Minibinder substitutions against translationally-controlled tumor protein homolog

The target is the translationally-controlled tumor protein homolog from Euteleostomi. The site considered here combines strands, an acidic loop and part of a helix, and the binder is an 85-residue helical minibinder.

Target sequence: MIIYRDCISQDEMFSDIYKITEVANGLCLEVEGKMVSRKEGEIDEALIGGNASADGPEDCTEATVITGVDIVMNHHLQETSFTKESYKKYIKDYMKSIKARLEESKPERVKPFMTGAAEQVKHILGNFKNYQFFVGENMNPDGMVGLLDFREDGVTPYMIFFKDGLEMEKC

Starting binder sequence: SNMTPQQKEFEAVLLGIARKRLQKIIDKAAALGPSEEGREEFMRILDAGLKKMIEFFEENGLEVEKAEEVFKKAEEEYLEWLKQN

Folding the sequences together gives this model.
Amino acid sequence: MIIYRDCISQDEMFSDIYKITEVANGLCLEVEGKMVSRKEGEIDEALIGGNASADGPEDCTEATVITGVDIVMNHHLQETSFTKESYKKYIKDYMKSIKARLEESKPERVKPFMTGAAEQVKHILGNFKNYQFFVGENMNPDGMVGLLDFREDGVTPYMIFFKDGLEMEKC
Amino acid sequence: SNMTPQQKEFEAVLLGIARKRLQKIIDKAAALGPSEEGREEFMRILDAGLKKMIEFFEENGLEVEKAEEVFKKAEEEYLEWLKQN
């Protein structure tokens, strides 16, 4: 299994269990997820015979149910919020951080990243109201922000991450 | 109904997301201006989205009619906009 970690925070952002597609000429990874519904307290999947019913807190007869995106729930991603102005400030600093890492490790990636990221930021700002924003489990303010949107069907979520901000770890 | 409380909550969340997404699709289509080509593309997008949402609702034991109502309302909104523009 391959884990994709934020190179800045080391938080696990996603894994290879999802459909992953390169987009924006290889600048970004698009990770397709699924809407899921599960009981709070997480069920032990080993308890489930042929049915997804969990033995969660039986005394919570009111639906203590968490509905969300599997990517977000599996990797404990934390939703955050931005205004256009706060996002512009964040992404400028983030791009500088990734540029510095690339200058050291993959200097040939610097120009493609900076050029492509500038175009991607314009796209993000032009569609800003369409996105929800997520950070890693530890909420590192300097780390990457994943974008969440939905396919045109309204039920299929996908997330977008800068590929150059990810490190792959084979487990 | 035959749906559990968990299914009812799941359905409500999915319908809410769908309504928001469809409104964004309507807004984008309208921003491009009225045209027959635009109408055909919009209808194609809605038809594909509805088919996939029905499939997902069936897989999860949810009420397909509610998904159909949401998509029908989005279609009516866009076609009414076209009629006025």
């Amino acid at each position: 299994m391959i884990i994709y970690r934020d190179c800045i925070s080391q938080d696990e952002m996603f894994s290879d269990i999802y459909k992953i597609t390169e987009v924006a000429n290889g600048l970004c990874l698009e990770v397709e997820g699924k809407m899921v519904s599960r009981k709070e307290g997480e069920i032990d999947e080993a308890l489930i015979g042929g049915n997804a019913s969990a033995d969660g807190p039986e005394d919570c007869t009111e639906a203590t149910v968490i509905t969300g995106v599997d990517i977000v729930m599996n990797h404990h991603l934390q939703e955050t919020s931005f205004t256009k102005e706060s996002y512009k400030k964040y992404i400028k600093d983030y791009m500088k951080s990734i540029k510095a890492r690339l200058e050291e490790s993959k200097p040939e990636r610097v120009k493609p990243f900076m050029t492509g990221a500038a175009e991607q930021v314009k796209h993000i700002l032009g569609n800003f109201k369409n996105y929800q924003f997520f950070v890693g489990e530890n909420m590192n303010p300097d780390g990457m922000v994943g974008l969440l949107d939905f396919r045109e069907d309204g039920v299929t979520p996908y997330m977008i991450f800068f590929k150059d901000g990810l490190e792959m770890e084979k487990c | 109904s035959n749906m559990t409380p968990q299914q009812k909550e799941f359905e409500a969340v999915l319908l809410g997301i769908a309504r928001k997404r469809l409104q964004k699709i309507i807004d984008k289509a309208a921003a491009l201006g009225p045209s027959e080509e635009g109408r055909e593309e919009f209808m194609r997008i809605l038809d594909a989205g509805l088919k996939k949402m029905i499939e997902f609702f069936e897989e999860n034991g949810l009420e397909v009619e509610k998904a159909e109502e949401v998509f029908k309302k989005a279609e009516e909104e866009y076609l009414e906009w076209l009629k006025q523009n």

On the target, the site takes in K34 and the strand residues M35 to R38, V65 and T67. It continues through D149 and F150 into the loop from R151 to V155, with the helical N127 and N130 alongside.

All structures are computed, and each verdict on binding is a prediction from the modeled interface, not a measurement. Each step makes one substitution in the parent sequence, meaning the best binder design up to that point.

Step 1. With K24R, in binder helix 1, the starting sequence is predicted to be far outperformed as a binder. The starting design has no reliable placement on the target, whereas R24 forms a salt bridge with target D149 and rests against N130. Both side chains are positive, so the gain probably comes from the longer reach and broader hydrogen-bonding group of arginine. K24R is carried forward.

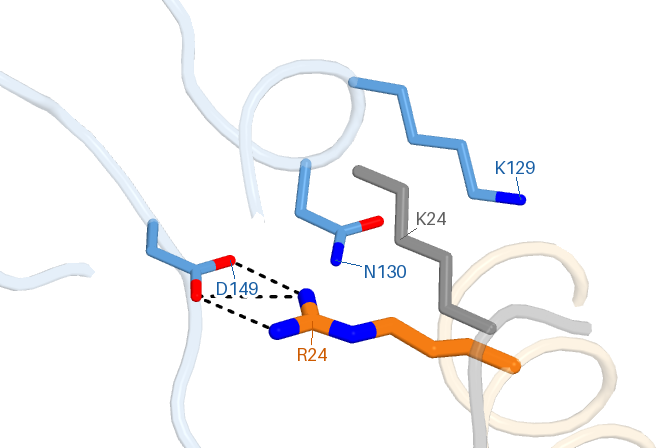
K24R is shown with the old side chain in gray, the new one in orange, and target K129, N130 and D149 in blue. These views use one predicted model apiece and draw its polar contacts as dashes; some don't hold up in repeat predictions, and the text doesn't count them.

Step 2. Relative to the parent sequence, I45R in helix 2 greatly strengthens the predicted association. I45 lies against target E152 but offers nothing to its charge. Arginine keeps that contact and adds a salt bridge, which plausibly suits the acidic loop better than a hydrocarbon does. I45R joins K24R in the parent sequence.

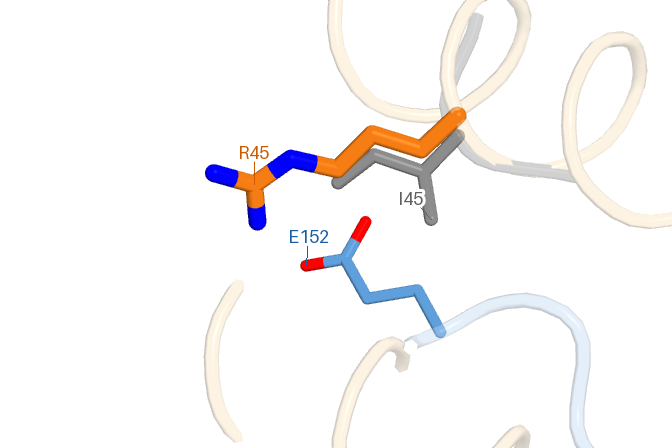
I45R is shown beside target E152.

Step 3. It would seem that F10P, in helix 1, leaves predicted affinity much lower. The F10 ring covers target M35, V36, S37 and T67, and with proline the binder has no dependable placement. Proline removes the ring and also lacks the backbone NH that a helix uses for hydrogen bonding, so either loss could contribute. F10 stays.

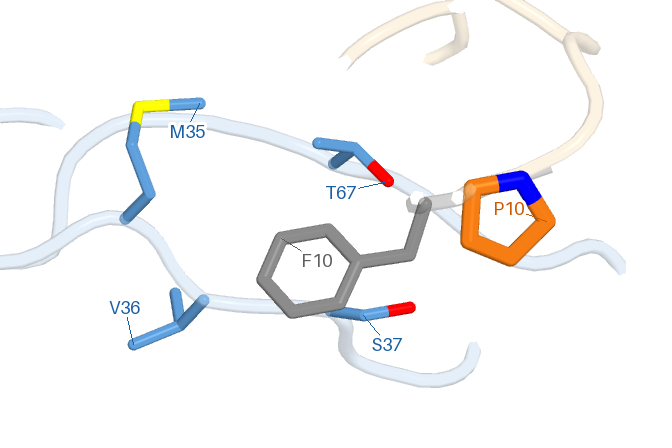
The F10P variant is laid onto the parent's pose, with target M35, V36, S37 and T67.

Step 4. The computed affinity of the K52D variant, altered in helix 2, comes out far behind that of the parent sequence. K52 rests against target D153. Aspartate still touches that residue but brings two negative charges close together, and binder F56 loses its contact with target K34. Repulsion is the likely cause, and K52 is retained.

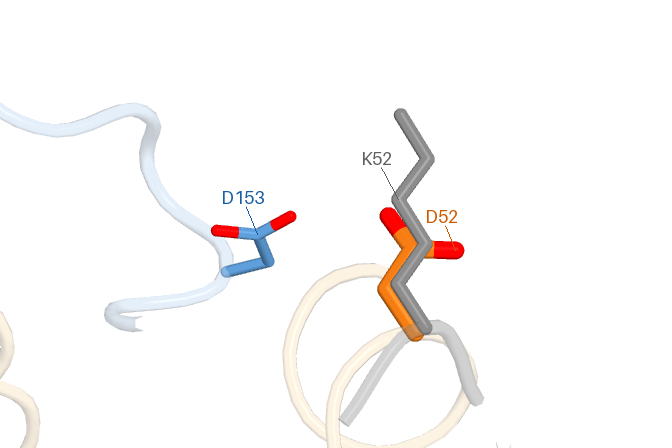
K52D is shown beside target D153.

Step 5. For L14Y, in helix 1, modeled binding is far weaker than that of the parent sequence. L14 sits against the nonpolar target residues M35 and V155, while the tyrosine variant cannot be placed with confidence. A larger, rigid ring with a polar tip may not fit the space that leucine occupies. L14 stays.

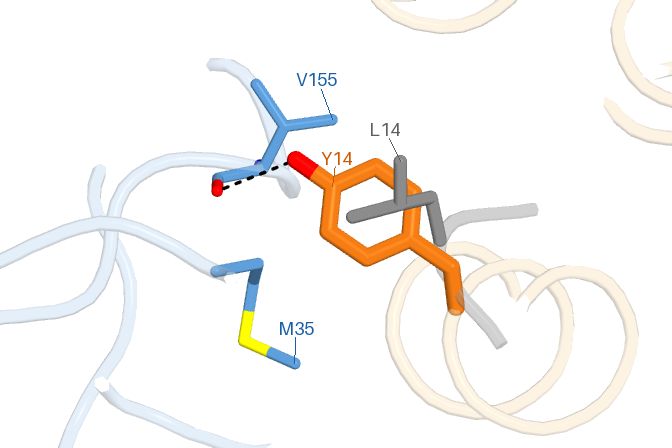
L14Y is shown with target M35 and V155.

Step 6. If R24N is made in helix 1, the parent sequence is expected to remain much the better binder. Short, neutral asparagine only grazes target K129 and N130, and the salt bridge to D149 is gone. Binder R21 also loses side contact with target R151, as does binder I25 with target E152, suggesting that R24 helps seat its neighbors. R24 is kept.

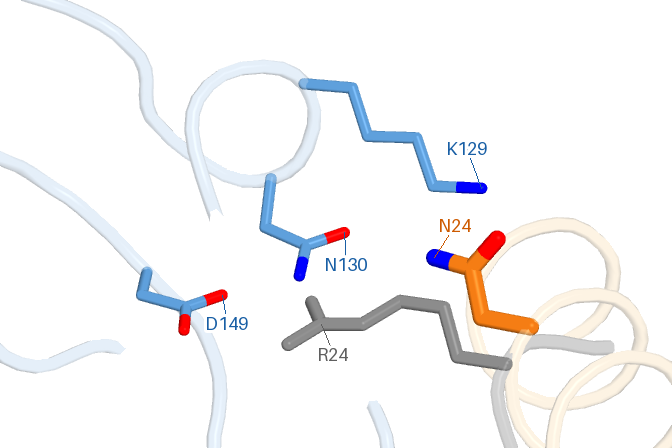
R24N is shown with target K129, N130 and D149.

Step 7. Relative to the parent sequence, F10T in helix 1 sharply weakens the predicted association. The ring's contacts with target M35, V36, S37 and T67 again give way to an uncertain pose. Threonine keeps the backbone NH, so the missing ring is the simplest explanation shared with F10P, although threonine is also a mediocre helix former. F10 stays.

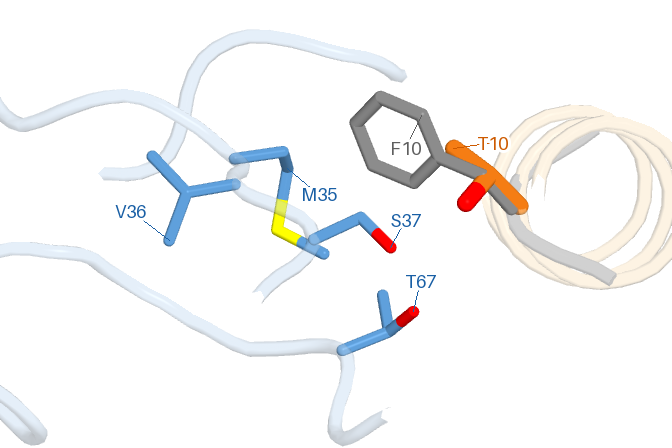
The F10T variant is laid onto the parent's pose, with target M35, V36, S37 and T67.

Step 8. F56W, in helix 2, appears to leave computed affinity much lower. F56 nestles against target K34, M35 and V155, but the tryptophan variant has no well-defined position on the target. Both residues are aromatic, so size or shape is the probable difficulty, as with L14Y on the same patch. F56 is retained.

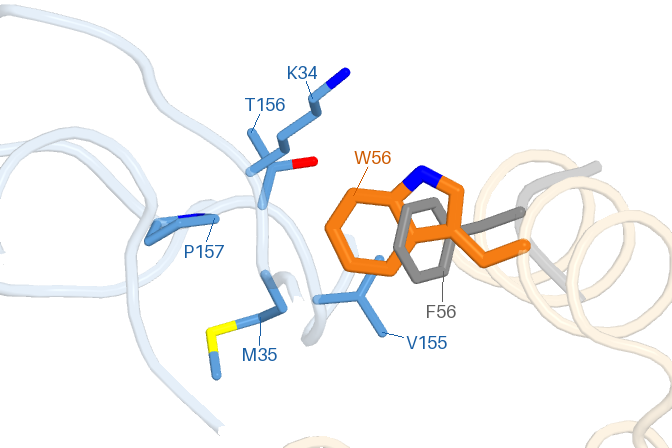
F56W is shown with target K34, M35, V155, T156 and P157.

Step 9. Set against the parent sequence, the predicted affinity of R24K, which returns lysine to this helix 1 position, comes out far behind. Lysine hydrogen-bonds to target N130 but makes no salt bridge with D149. Binder R21 also loses its hydrogen bond to the target F150 backbone and its close fit against R151. Positive charge alone seems insufficient here, even with R45 present, and R24 stays.

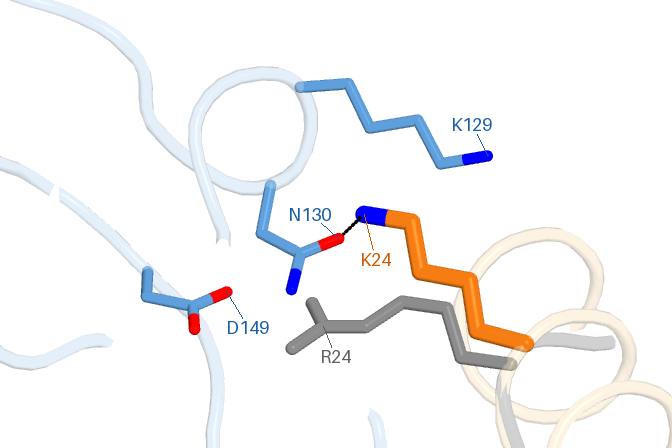
R24K is shown with target K129, N130 and D149.

Step 10. The V13A variant, changed in helix 1, has far weaker modeled binding than the parent sequence. Valine leans on target T67, which alanine scarcely reaches. Binder R24 gains a hydrogen bond to target N130, but that does not compensate. Lost nonpolar coverage may be responsible, though so small a contact change hardly explains the size of the drop. V13 is kept.

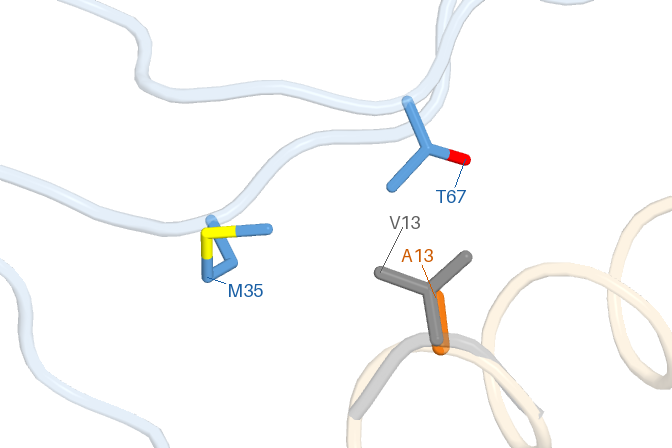
V13A is shown with target M35 and T67.

Step 11. With M53N, in helix 2, the parent sequence is predicted to be outperformed. Methionine contacts target V155, and asparagine preserves that contact while adding a hydrogen bond to the backbone of target D153. Loops often leave backbone groups available for bonding, and a short amide appears well placed to use one here. M53N is carried forward with K24R and I45R.

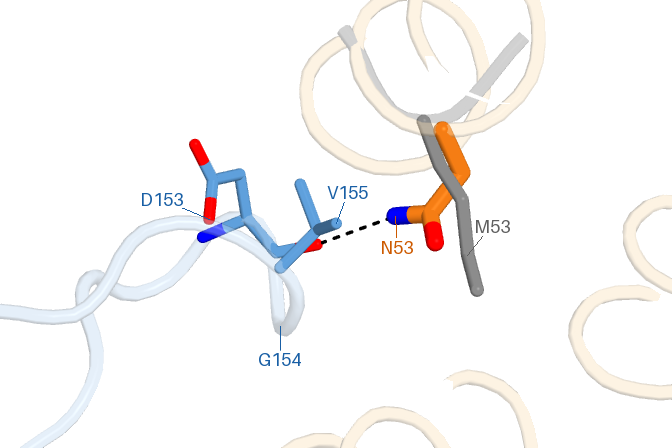
M53N is shown with target D153, G154 and V155.

Step 12. Relative to the new parent sequence, N53R in helix 2 weakens the predicted association. Arginine lies against target D153 but gives up the backbone hydrogen bond and the V155 contact. Binder R21 and I25 also lose touch with target G154 and E152, respectively. Fit seems to matter more at this position than opposing the loop's charge, and N53 stays.

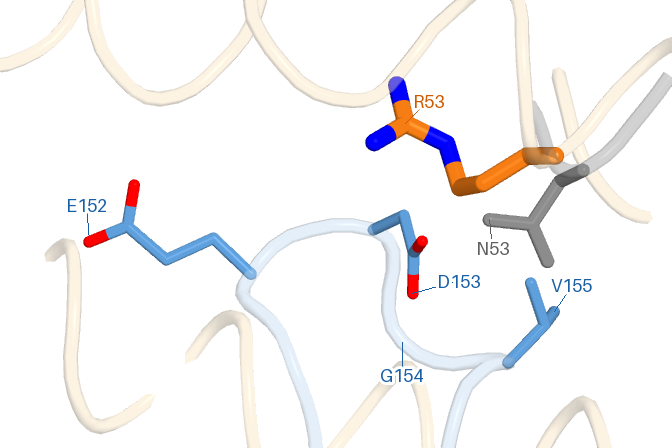
N53R is shown with target E152, D153, G154 and V155.

Step 13. It would seem that R21W, in helix 1, leaves predicted affinity much lower. R21 hydrogen-bonds to the backbone of target F150 and R151 and lies along those residues, E152 and G154. Tryptophan touches E152, D153 and G154 without those bonds. Binder I25 and R45 no longer fit closely against target E152, nor binder N53 against V155, so the bulky ring may also unseat the loop. R21 is retained.

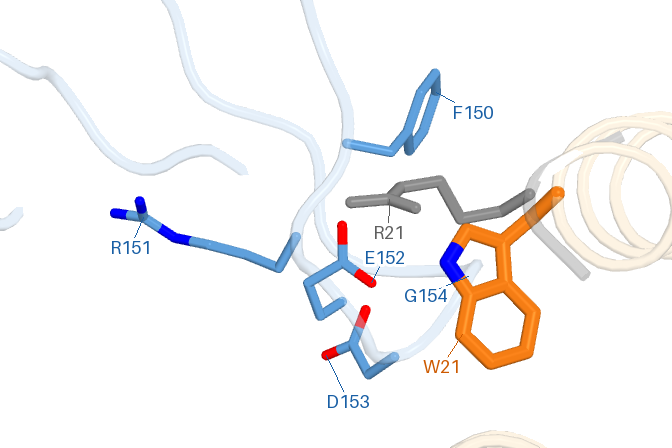
R21W is shown with target F150 through G154.

Step 14. The computed affinity of R21D, at the same helix 1 position, comes out behind that of the parent sequence. Aspartate keeps contact with target E152 and G154 but no longer bonds to the F150 and R151 backbone, and binder I25 and R45 lose their close fit against E152. A new hydrogen bond to the G154 backbone may explain why the loss is milder than with tryptophan, despite the negative charge. R21 stays.

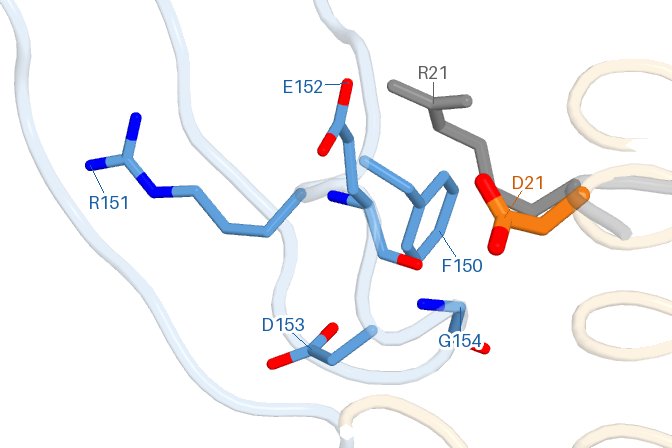
R21D is shown with target F150 through G154.

Step 15. For G49R, in helix 2, modeled binding is far weaker than that of the parent sequence. Glycine only brushes target D153, whereas arginine contacts E152 and D153 and hydrogen-bonds to the E152 backbone. Binder R21 gains a salt bridge with target D149 but loses its backbone bond to R151 and its contacts with R151 and E152. The added bulk probably displaces R21 from the loop, at a cost the new interactions do not repay. G49 is kept.

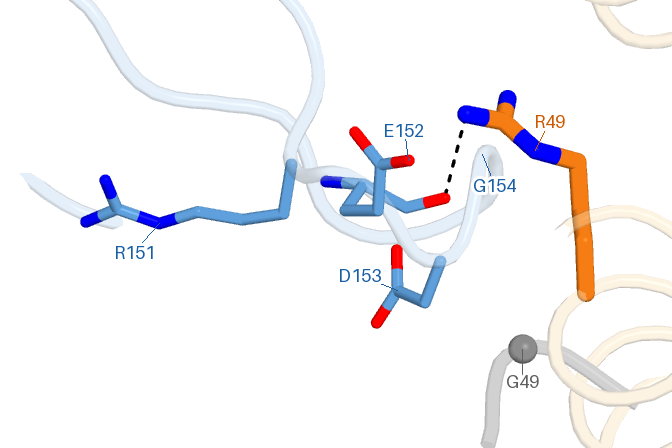
G49R is shown with target R151, E152, D153 and G154.

Step 16. If R24A is made in helix 1, the parent sequence is expected to be the better binder by a wide margin. Alanine makes no lasting contact with the target, forfeiting N130 and the D149 salt bridge, and binder R21 loses its hold on target R151. Asparagine, lysine and alanine all disturb R21, which suggests that the two arginines work together. R24 stays.

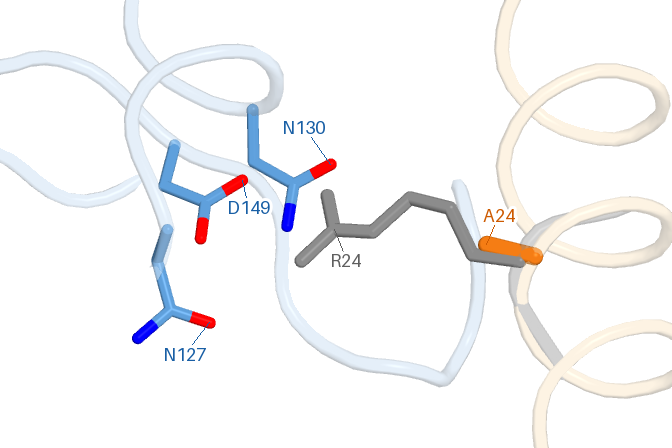
R24A is shown with target N127, N130 and D149.

Step 17. Relative to the parent sequence, K52W in helix 2 weakens the predicted association. Lysine sits by target D153, but the variant adopts a different pose in which tryptophan meets target T80, M139 and P141. The ring may favor that less charged surface. Because the whole binder moves, the loss cannot be assigned to a single contact. K52 is retained.

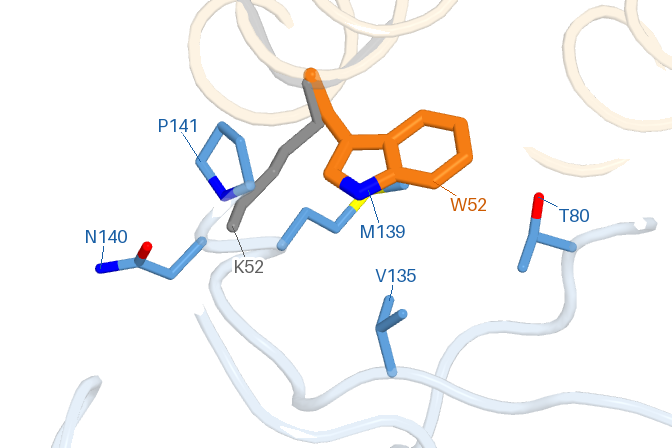
K52W is shown with the old binder laid onto the new pose, beside target T80, V135, M139, N140 and P141.

Step 18. V13P, in helix 1, appears to leave computed affinity much lower. Valine's contact with target T67 dwindles to a glancing one. Binder I17 gains contact with target G154, while binder N53 loses target V155. The weakened T67 contact is shared with V13A and is a plausible cause, to which proline may add helix distortion. V13 stays.

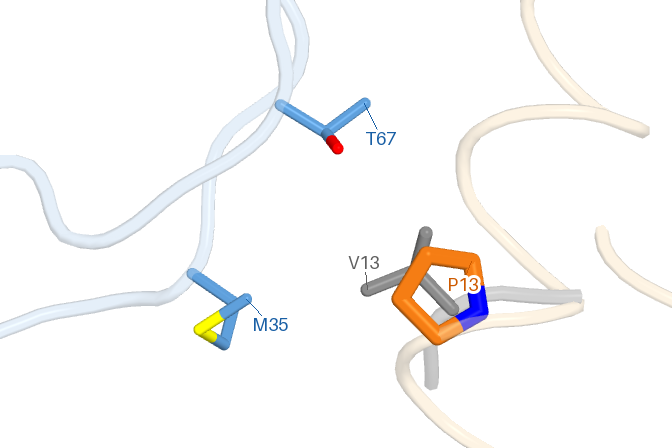
V13P is shown with target M35 and T67.

The best design in the series carries K24R, I45R and M53N. It is predicted to bind far better than the starting sequence, and its interface is modeled with confidence.

Final binder sequence: SNMTPQQKEFEAVLLGIARKRLQRIIDKAAALGPSEEGREEFMRRLDAGLKKNIEFFEENGLEVEKAEEVFKKAEEEYLEWLKQN

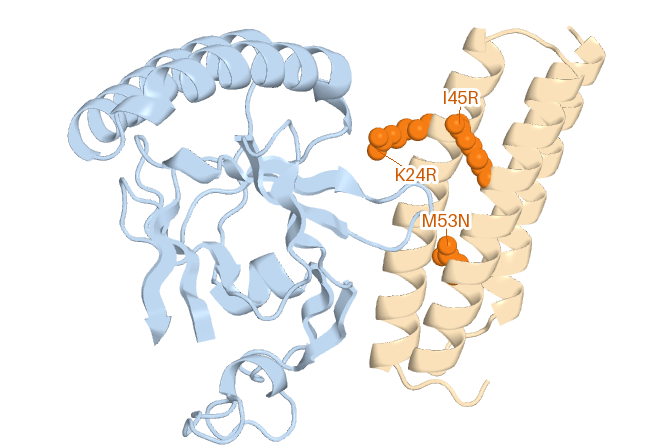
The final complex is shown with the target in pale blue, the binder in pale orange, and the side chains that differ from the start as orange spheres.

Over the target's strands and nearby V155, the predictions favor closely sized nonpolar side chains. Binder F10 spans target M35 to S37 and T67, with V13 also on T67, L14 on M35, and F56 on K34, M35 and V155. Binder Q6 hydrogen-bonds to target S37, I17 meets target M35 and F150, and I25 meets target E152, but no substitution tests these three positions.

Around the acidic loop, the predictions favor polar side chains of the proper reach. Arginine at binder position 24 pairs with target D149, arginine at 45 pairs with E152, and arginine at 21 bonds to the F150 and R151 backbone. Lysine at 52 lies beside target D153, and asparagine at 53 bonds to that residue's backbone. Glycine at 49 appears to leave the loop the room it needs.

In the binder, the predictions argue against smaller side chains or proline at 10 and 13, larger aromatics at 14 and 56, and aspartate or tryptophan at 21 and 52. They also argue against adding positive charge indiscriminately: lysine does not stand in for arginine at 24, and arginine is disfavored at 49 and 53. A new interaction is favored where it leaves the neighboring contacts with the target intact.